Designing a minibinder for cytosolic iron-sulfur assembly component 2A

Target sequence: MERVSGLLSWTLSRFLWLSGLSERGAARQPRIMEEKALEVYDLIRTIRDPEKPNTLEGLEVVTESCVEVQEINEDDYLVIIRFTPTVPHCSLATLIGLCLRVKLHWCLPFKHKLEIYISEGTHSTEEDINKQINDKERVAAAMENPNLWEIVEQCVLEPD

Starting binder: SEELIEKYLSIMEALIDLAYGDDPSFSDEEILDDMEGLKEFLERPARENGELSDEEMQRVYQIAVERFLARRAQ

The two are predicted to dock like this:
């Protein structure tokens, strides 16, 4: 038992090291993830800012670098978005977060889990807001409000 | 109309609740400033939809502030 346990551990470690460091897979995964991240960005860049007559791309609320996609499982992805609101009002930043979530839920063609954050470098209130906009139960309850839904819909629907 | 005032009040209160919840670390002044900014945001769609004037949105804001302060006094 001691020799089997030690040998199995060493052999398994070497095998996992080679498999886990499969550079062919790692290189292809970053390219595939970059393509999926661009697909996500293309969907969100045209969302209208709730306050200004511009898109999120035009105001630099979102950029290509703000989107990251990671593979969780086969054909299941984690999408991470970090955005920078143009105004300090937390309620309007939260509305942008809802718009991002709704647009991707409707339009993204691959199965995903979604995490949305306001960019770092601000005060603790952003940590609390980030927690709340990622709370699926709170978000679902908010989206049951038909009046709020109407506002979100106006931001996410494309003109023409 | 009174239905439209309640519509916009519902939107304002839902966004404030989602953003701040019941977290006591946010000051009343901070939340009240945000409510004023949210009123200014809602004025445009309410006016363009022909639903509320800016004066009626001011009333929505005042009702929301009164409800907020009453809740915080608990």
């Amino acid at each position: 038992m001691e020799r089997v346990s030690g040998l199995l551990s060493w052999t398994l470690s070497r095998f996992l090291w080679l498999s886990g460091l499969s550079e062919r897979g790692a290189a292809r995964q970053p390219r595939i993830m970059e393509e999926k991240a661009l697909e996500v960005y293309d969907l969100i860049r045209t969302i209208r800012d709730p306050e200004k007559p511009n898109t999120l791309e035009g105001l630099e609320v979102v950029t290509e670098s703000c989107v990251e996609v990671q593979e969780i499982n086969e054909d299941d992805y984690l999408v991470i978005i970090r955005f920078t609101p143009t105004v300090p009002h937390c309620s309007l930043a939260t509305l942008i977060g809802l718009c991002l979530r709704v647009k991707l839920h409707w339009c993204l063609p691959f199965k995903h889990k979604l995490e949305i954050y306001i960019s770092e470098g601000t005060h603790s209130t952003e940590e609390d807001i980030n927690k709340q906009i990622n709370d699926k139960e709170r978000v679902a309850a908010a989206m049951e409000n038909p009046n709020l839904w109407e506002i979100v819909e106006q931001c996410v629907l494309e003109p023409d | 109309s009174e239905e439209l005032i309640e519509k916009y009040l519902s939107i304002m209160e839902a966004l404030i609740d989602l953003a701040y919840g019941d977290d006591p670390s946010f000051s009343d002044e901070e939340i009240l400033d945000d409510m004023e900014g949210l009123k200014e945001f809602l004025e445009r769609p309410a006016r363009e939809n022909g639903e509320l004037s800016d004066e009626e949105m001011q009333r929505v804001y005042q009702i929301a502030v009164e409800r907020f302060l009453a809740r915080r006094a608990q």

All structures and binding outcomes here are computed predictions, and none has been measured.

1. Q: In the starting binder, our first parent, Leu15 on helix 1 packs against target Leu95 and Leu148, and the loop residue Phe26 against target Thr125 and Asp128. What do Leu15→Trp and Phe26→His do together?

A: Predicted affinity falls sharply, and the parent stays. The mutant cannot be placed reliably on the target, so its contacts are unknown. Tryptophan may be too bulky between the target's leucines, but either edit could be responsible.

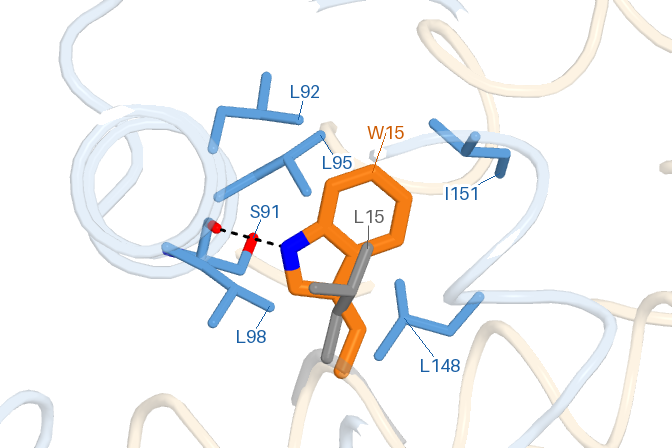
Leu15→Trp, with the old side chain gray, the new one orange and target residues, including Leu95 and Leu148, blue. Dashes in these pictures mark polar contacts in a single prediction; the text follows the consensus of the predictions, so the two can differ.

2. Q: The binder's Gly21, in the loop, grazes target Arg138, while Gly37 on helix 2 grazes target His89. How does a mutant with Gly21→Gln and Gly37→Leu fare?

A: Its predicted affinity falls, so it is dropped. Gln21 packs against target Gln132 and Arg138, hydrogen-bonding to the latter, and Leu37 rests on His89. However, binder Asp17 loses its salt bridge to Arg138, and binder Asp34 its hydrogen bond to the backbone of target Cys90. The added side chains may disturb more than they contribute.

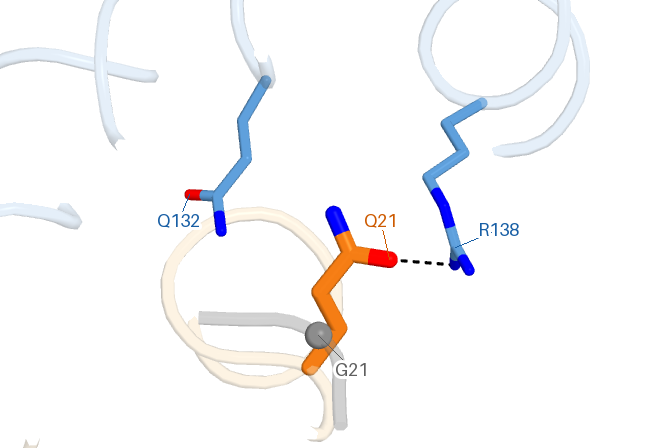
Gly21→Gln beside target Gln132 and Arg138.

3. Q: Ala14 on binder helix 1 lightly touches target Asn145 and Leu148, and Arg44 on helix 2 brushes target Glu51. What follows from Ala14→Leu with Arg44→Gln?

A: The pair lowers predicted affinity and is discarded. Leu14 packs against target Ala142, Asn145 and Leu148, Gln44 still only brushes Glu51, and binder Ser10 shifts its hydrogen bond from Asn145 to target Asn147. Crowding at position 14 and the loss of a positive charge near Glu51 are both plausible causes.

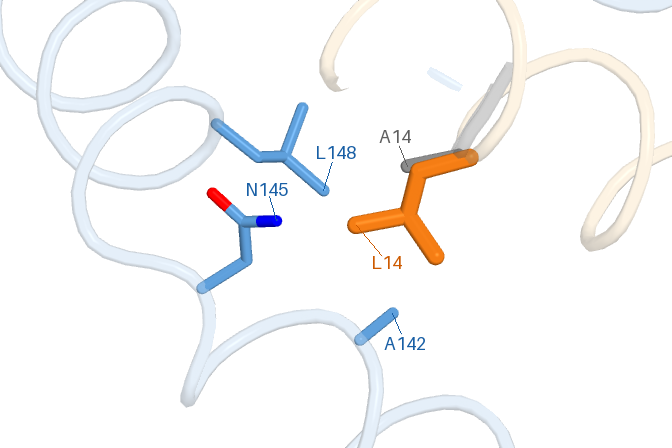
Ala14→Leu among target Ala142, Asn145 and Leu148.

4. Q: Ala19, late in binder helix 1, rests against target Ser91. What is the effect of Ala19→Gln?

A: Predicted affinity falls, and the parent is kept. Gln19 packs on target Cys90 and hydrogen-bonds to target Thr94, but binder Tyr20 leaves Cys90 and the Asp17 salt bridge to target Arg138 disappears. The long side chain seems to make its bond at its neighbors' expense.

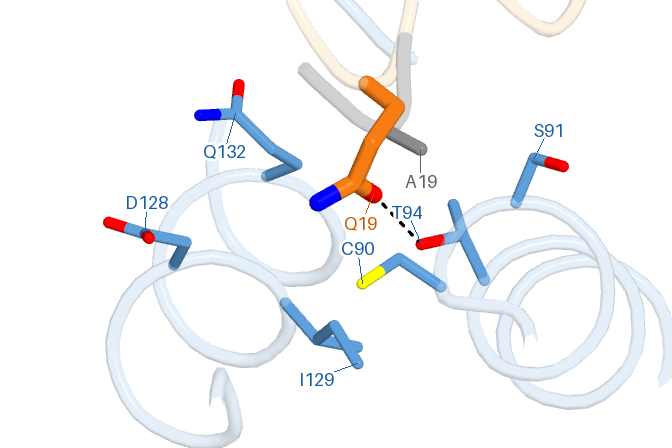
Ala19→Gln near target Cys90, Ser91 and Thr94.

5. Q: Asp23 in the binder's loop lies near another negative charge, target Asp128, while Pro45 on helix 2 has no lasting target contact. What happens with Asp23→Asn and Pro45→Leu?

A: Predicted affinity rises, and this mutant becomes the parent. The neutral Asn23 only grazes target Asp128 and Gln132, Leu45 packs on target Ile151, and binder Arg44 now forms a salt bridge with target Glu51. Less repulsion, added hydrophobic contact and a more regular helix without proline could all help, but the edits' shares cannot be separated.

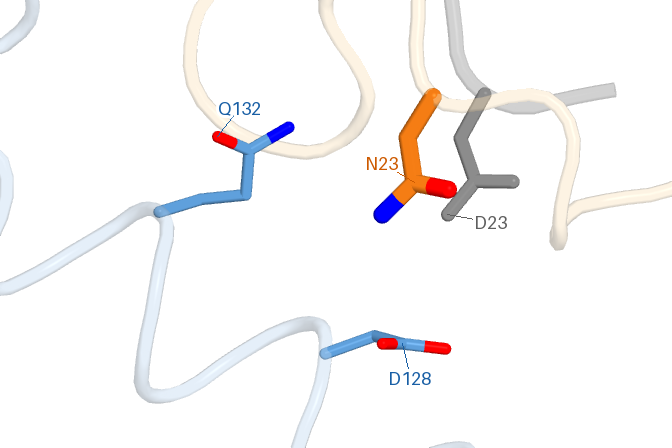
Asp23→Asn near target Asp128 and Gln132.

6. Q: Ser25, also in the binder's loop, just reaches target Asp128. Does Ser25→Lys change anything?

A: Predicted affinity holds about level, so serine stays. Lys25 does pack against Asp128 and form a salt bridge. An exposed charge pair often yields little, perhaps here too, because water already satisfies both partners.

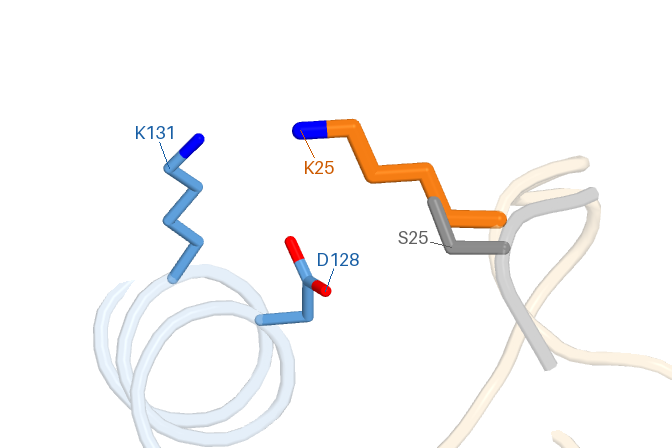
Ser25→Lys with target Asp128 and Lys131.

7. Q: Asp28, early in binder helix 2, makes no consistent contact with the target. What comes of Asp28→Asn?

A: There is no real change in predicted affinity, and the edit is left behind. Asn28 also stays clear of the target, which probably explains why removing this charge matters so little.

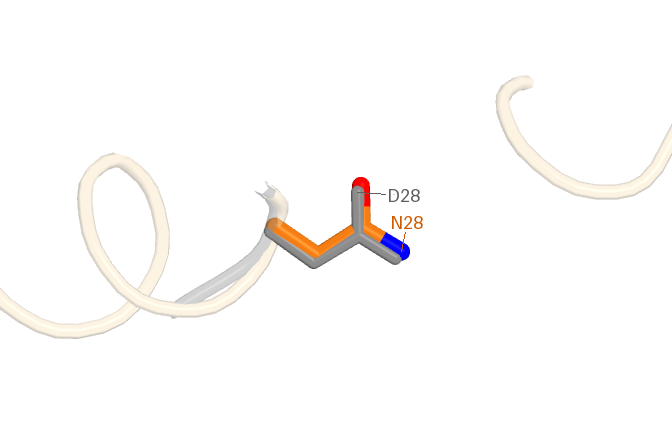
Asp28→Asn, with no target residue close enough to draw.

8. Q: The parent's Leu45 sits against target Ile151. How does Leu45→Tyr compare?

A: The two are about equal in predicted affinity, and leucine is retained. Tyr45 keeps the Ile151 contact and also packs on and hydrogen-bonds to target Gln154. That extra reach apparently brings no net benefit.

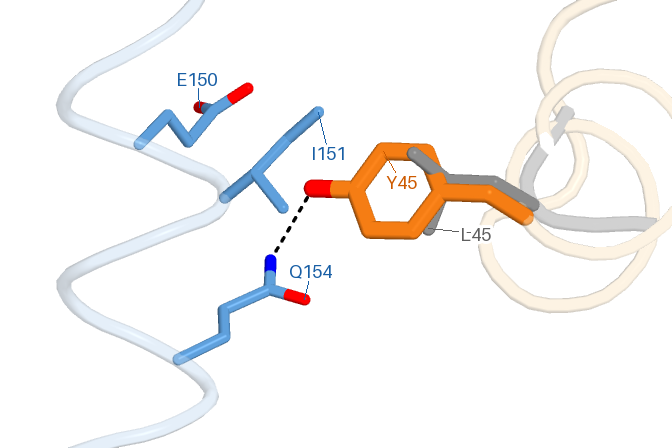
Leu45→Tyr beside target Glu150, Ile151 and Gln154.

9. Q: Starting again from binder Leu45 on target Ile151, what does Leu45→Trp do?

A: Predicted affinity is essentially unchanged, as is the parent. Trp45 covers target Ile151, Gln154 and Cys155. Leucine, tyrosine and tryptophan all reach Ile151 and perform alike, suggesting a roomy site where further bulk is tolerated but unrewarded.

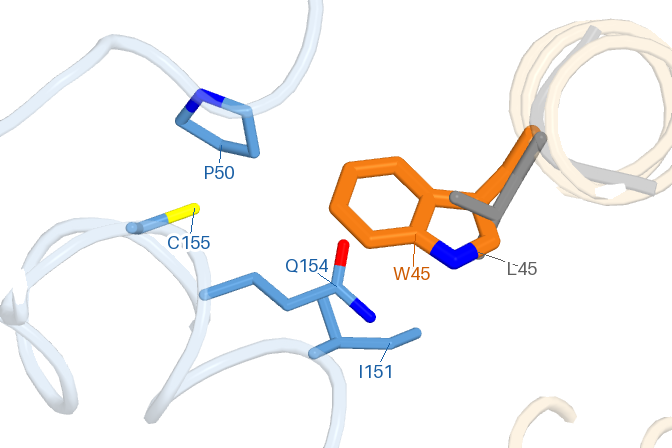
Leu45→Trp with target Pro50, Ile151, Gln154 and Cys155.

10. Q: In the parent's loop, Gly21 skims target Gln132 and Arg138, and Phe26 packs on target Asp128 and Ile129. What results from Gly21→Gln plus Phe26→Lys?

A: Predicted affinity falls, and neither edit is kept. Gln21 makes a backbone hydrogen bond with Gln132, Lys26 packs on and hydrogen-bonds to target Thr125, and binder Asp22 gains a salt bridge to Arg138. These polar gains may not repay the lost ring against Ile129, though replacing the flexible glycine could also be costly.

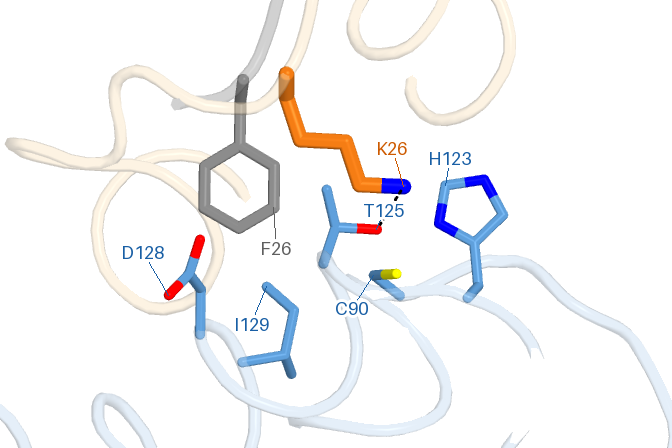
Phe26→Lys near target Thr125, Asp128 and Ile129.

11. Q: Binder Ala19 now only lightly touches target Cys90, Ser91, Thr94, Ile129 and Gln132. Where does Ala19→Thr lead?

A: It raises predicted affinity, giving a new parent. Thr19 packs on Cys90 and Ser91 and hydrogen-bonds to Thr94, although binder Asp34 loses its bond to the Cys90 backbone. Glutamine also bonded to Thr94, so threonine's advantage probably lies in doing so with a compact side chain.

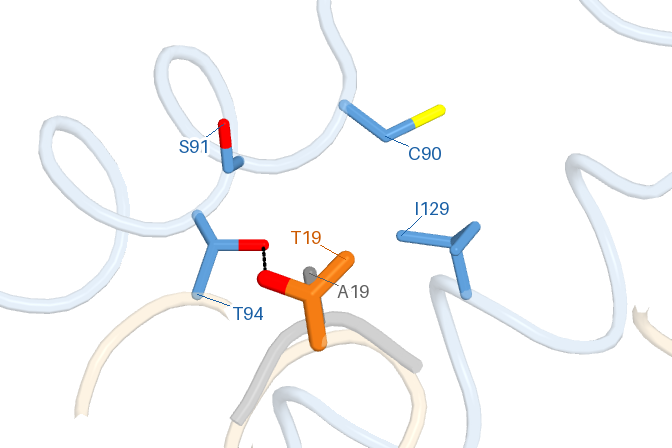
Ala19→Thr among target Cys90, Ser91, Thr94 and Ile129.

12. Q: Binder Thr19 packs on target Cys90 and Ser91 and bonds to Thr94, while binder Phe26 lies against target Thr125, Asp128 and Ile129. What about Thr19→Ile with Phe26→Tyr?

A: A steep fall in predicted affinity leaves the parent in place. Ile19 packs on Cys90, Ser91 and Thr94 but lacks the hydrogen bond. Tyr26 bonds to Asp128 yet gives up Ile129, and binder Leu15 and Leu18 lose contact with target Leu95 and Val139, respectively. Helix 1 may be seated less well, through either edit or both.

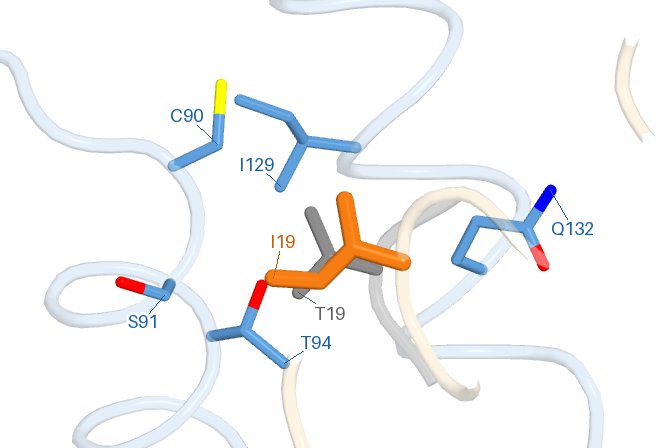
Thr19→Ile near target Cys90, Ser91 and Thr94.

13. Q: With the parent's Thr19 still against target Cys90 and Ser91 and bonded to Thr94, how does Thr19→Tyr do alone?

A: Predicted affinity falls a long way, so threonine remains. Tyr19 packs on target Cys90, Thr94 and Ile129 without the hydrogen bond, and binder Phe26 comes off target Thr125. The ring is probably too large for a site that suits a short polar group.

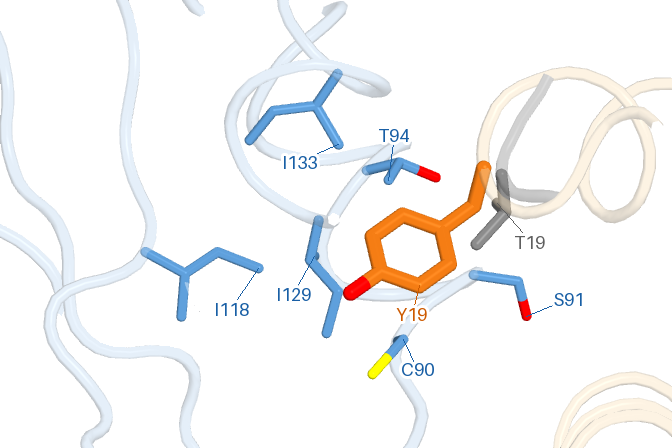
Thr19→Tyr with target Cys90, Thr94 and Ile129 among its neighbors.

14. Q: Ile11 on binder helix 1 packs against target Asn147 and Ile151. What does Ile11→Val bring?

A: Predicted affinity scarcely moves, and isoleucine is kept. Val11 holds both contacts and also touches target Leu148. A slightly smaller branched hydrophobic residue seems able to do the same job.

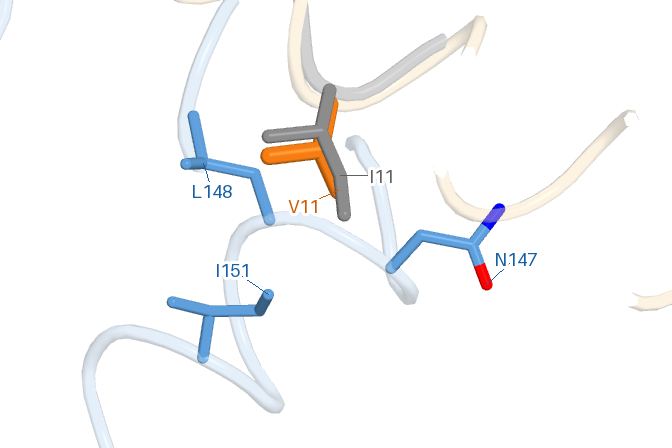
Ile11→Val against target Asn147, Leu148 and Ile151.

15. Q: Phe41 on binder helix 2 contacts target Pro50, Glu51, Leu92 and Leu95. What is the result of Phe41→Asn?

A: The mutant falls below the parent in predicted affinity and is set aside. Asn41 hydrogen-bonds to Glu51 and the Pro50 backbone and still touches Leu92, but no longer reaches Leu95. Polar bonds appear to be a poor substitute for a ring covering this largely nonpolar patch.

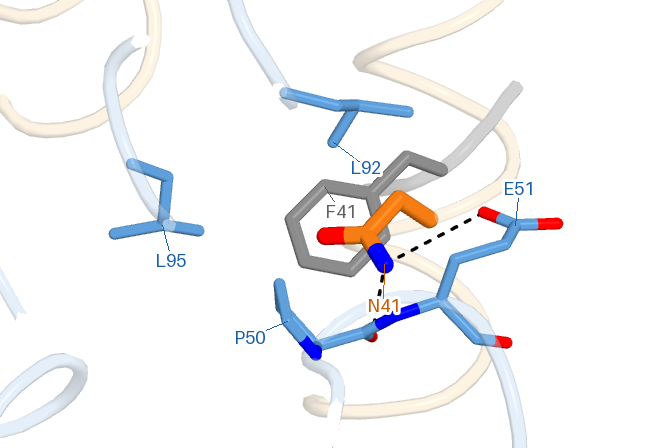
Phe41→Asn with target Pro50, Glu51, Leu92 and Leu95.

16. Q: Binder Leu15 nestles against target Leu95 and Leu148. How does Leu15→Phe turn out?

A: Predicted affinity falls sharply, and the parent stands. Phe15 touches the same leucines, while binder Ser10 changes its hydrogen bonds and binder Phe41 leaves target Glu51. These contacts do not explain so large a loss. A poor fit for a rigid ring is plausible, and would agree with the earlier tryptophan mutant.

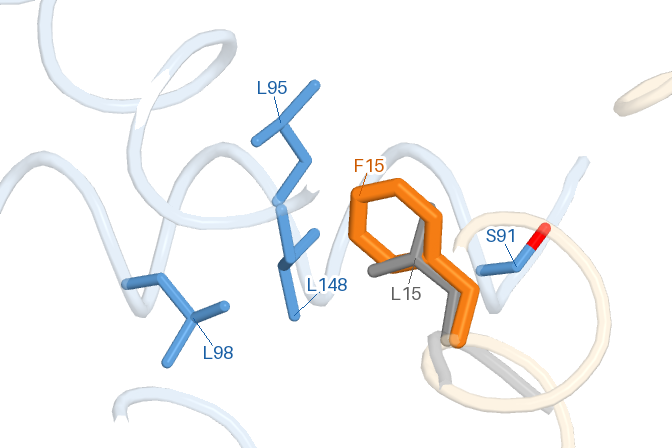
Leu15→Phe among target Ser91, Leu95, Leu98 and Leu148.

The best design carries Ala19→Thr, Asp23→Asn and Pro45→Leu. Its interface is modelled with confidence, and its predicted affinity is far above that of the starting binder.

Final binder: SEELIEKYLSIMEALIDLTYGDNPSFSDEEILDDMEGLKEFLERLARENGELSDEEMQRVYQIAVERFLARRAQ

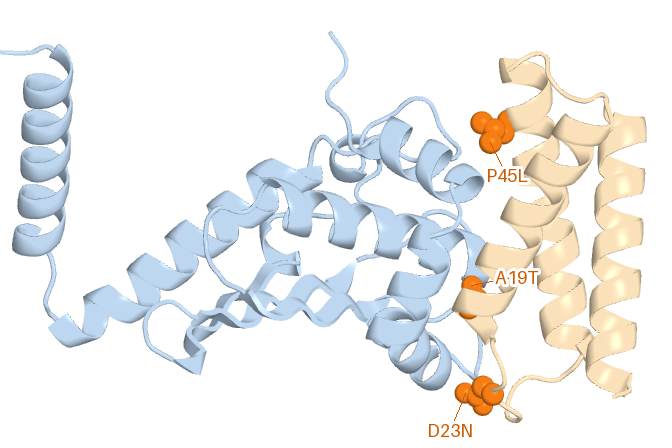
The final complex, with the target pale blue, the binder pale orange and side chains that differ from the start as orange spheres.

The predictions favor a closely fitted hydrophobic core. On the binder, that means leucine at 15 against target Leu95 and Leu148, phenylalanine at 41 over target Leu92 and Leu95, and isoleucine or valine at 11. Target Ile151 accepts leucine, tyrosine or tryptophan at binder position 45, while position 19 does best with a compact threonine that bonds to target Thr94.

Binder Leu18, on target Leu98, Val139 and Ala142, and binder Asp34, bonded to target Ser91, also carry the modelled interface but were never varied. Evidence for keeping Gly21, Phe26 and Arg44, and for a neutral residue at 23 near target Asp128, comes only from paired edits.

The predictions argue against aromatic rings at binder position 15, long or bulky side chains at 19, and a small polar residue at 41. Extra salt bridges or hydrogen bonds at the rim bring no predicted gain in themselves.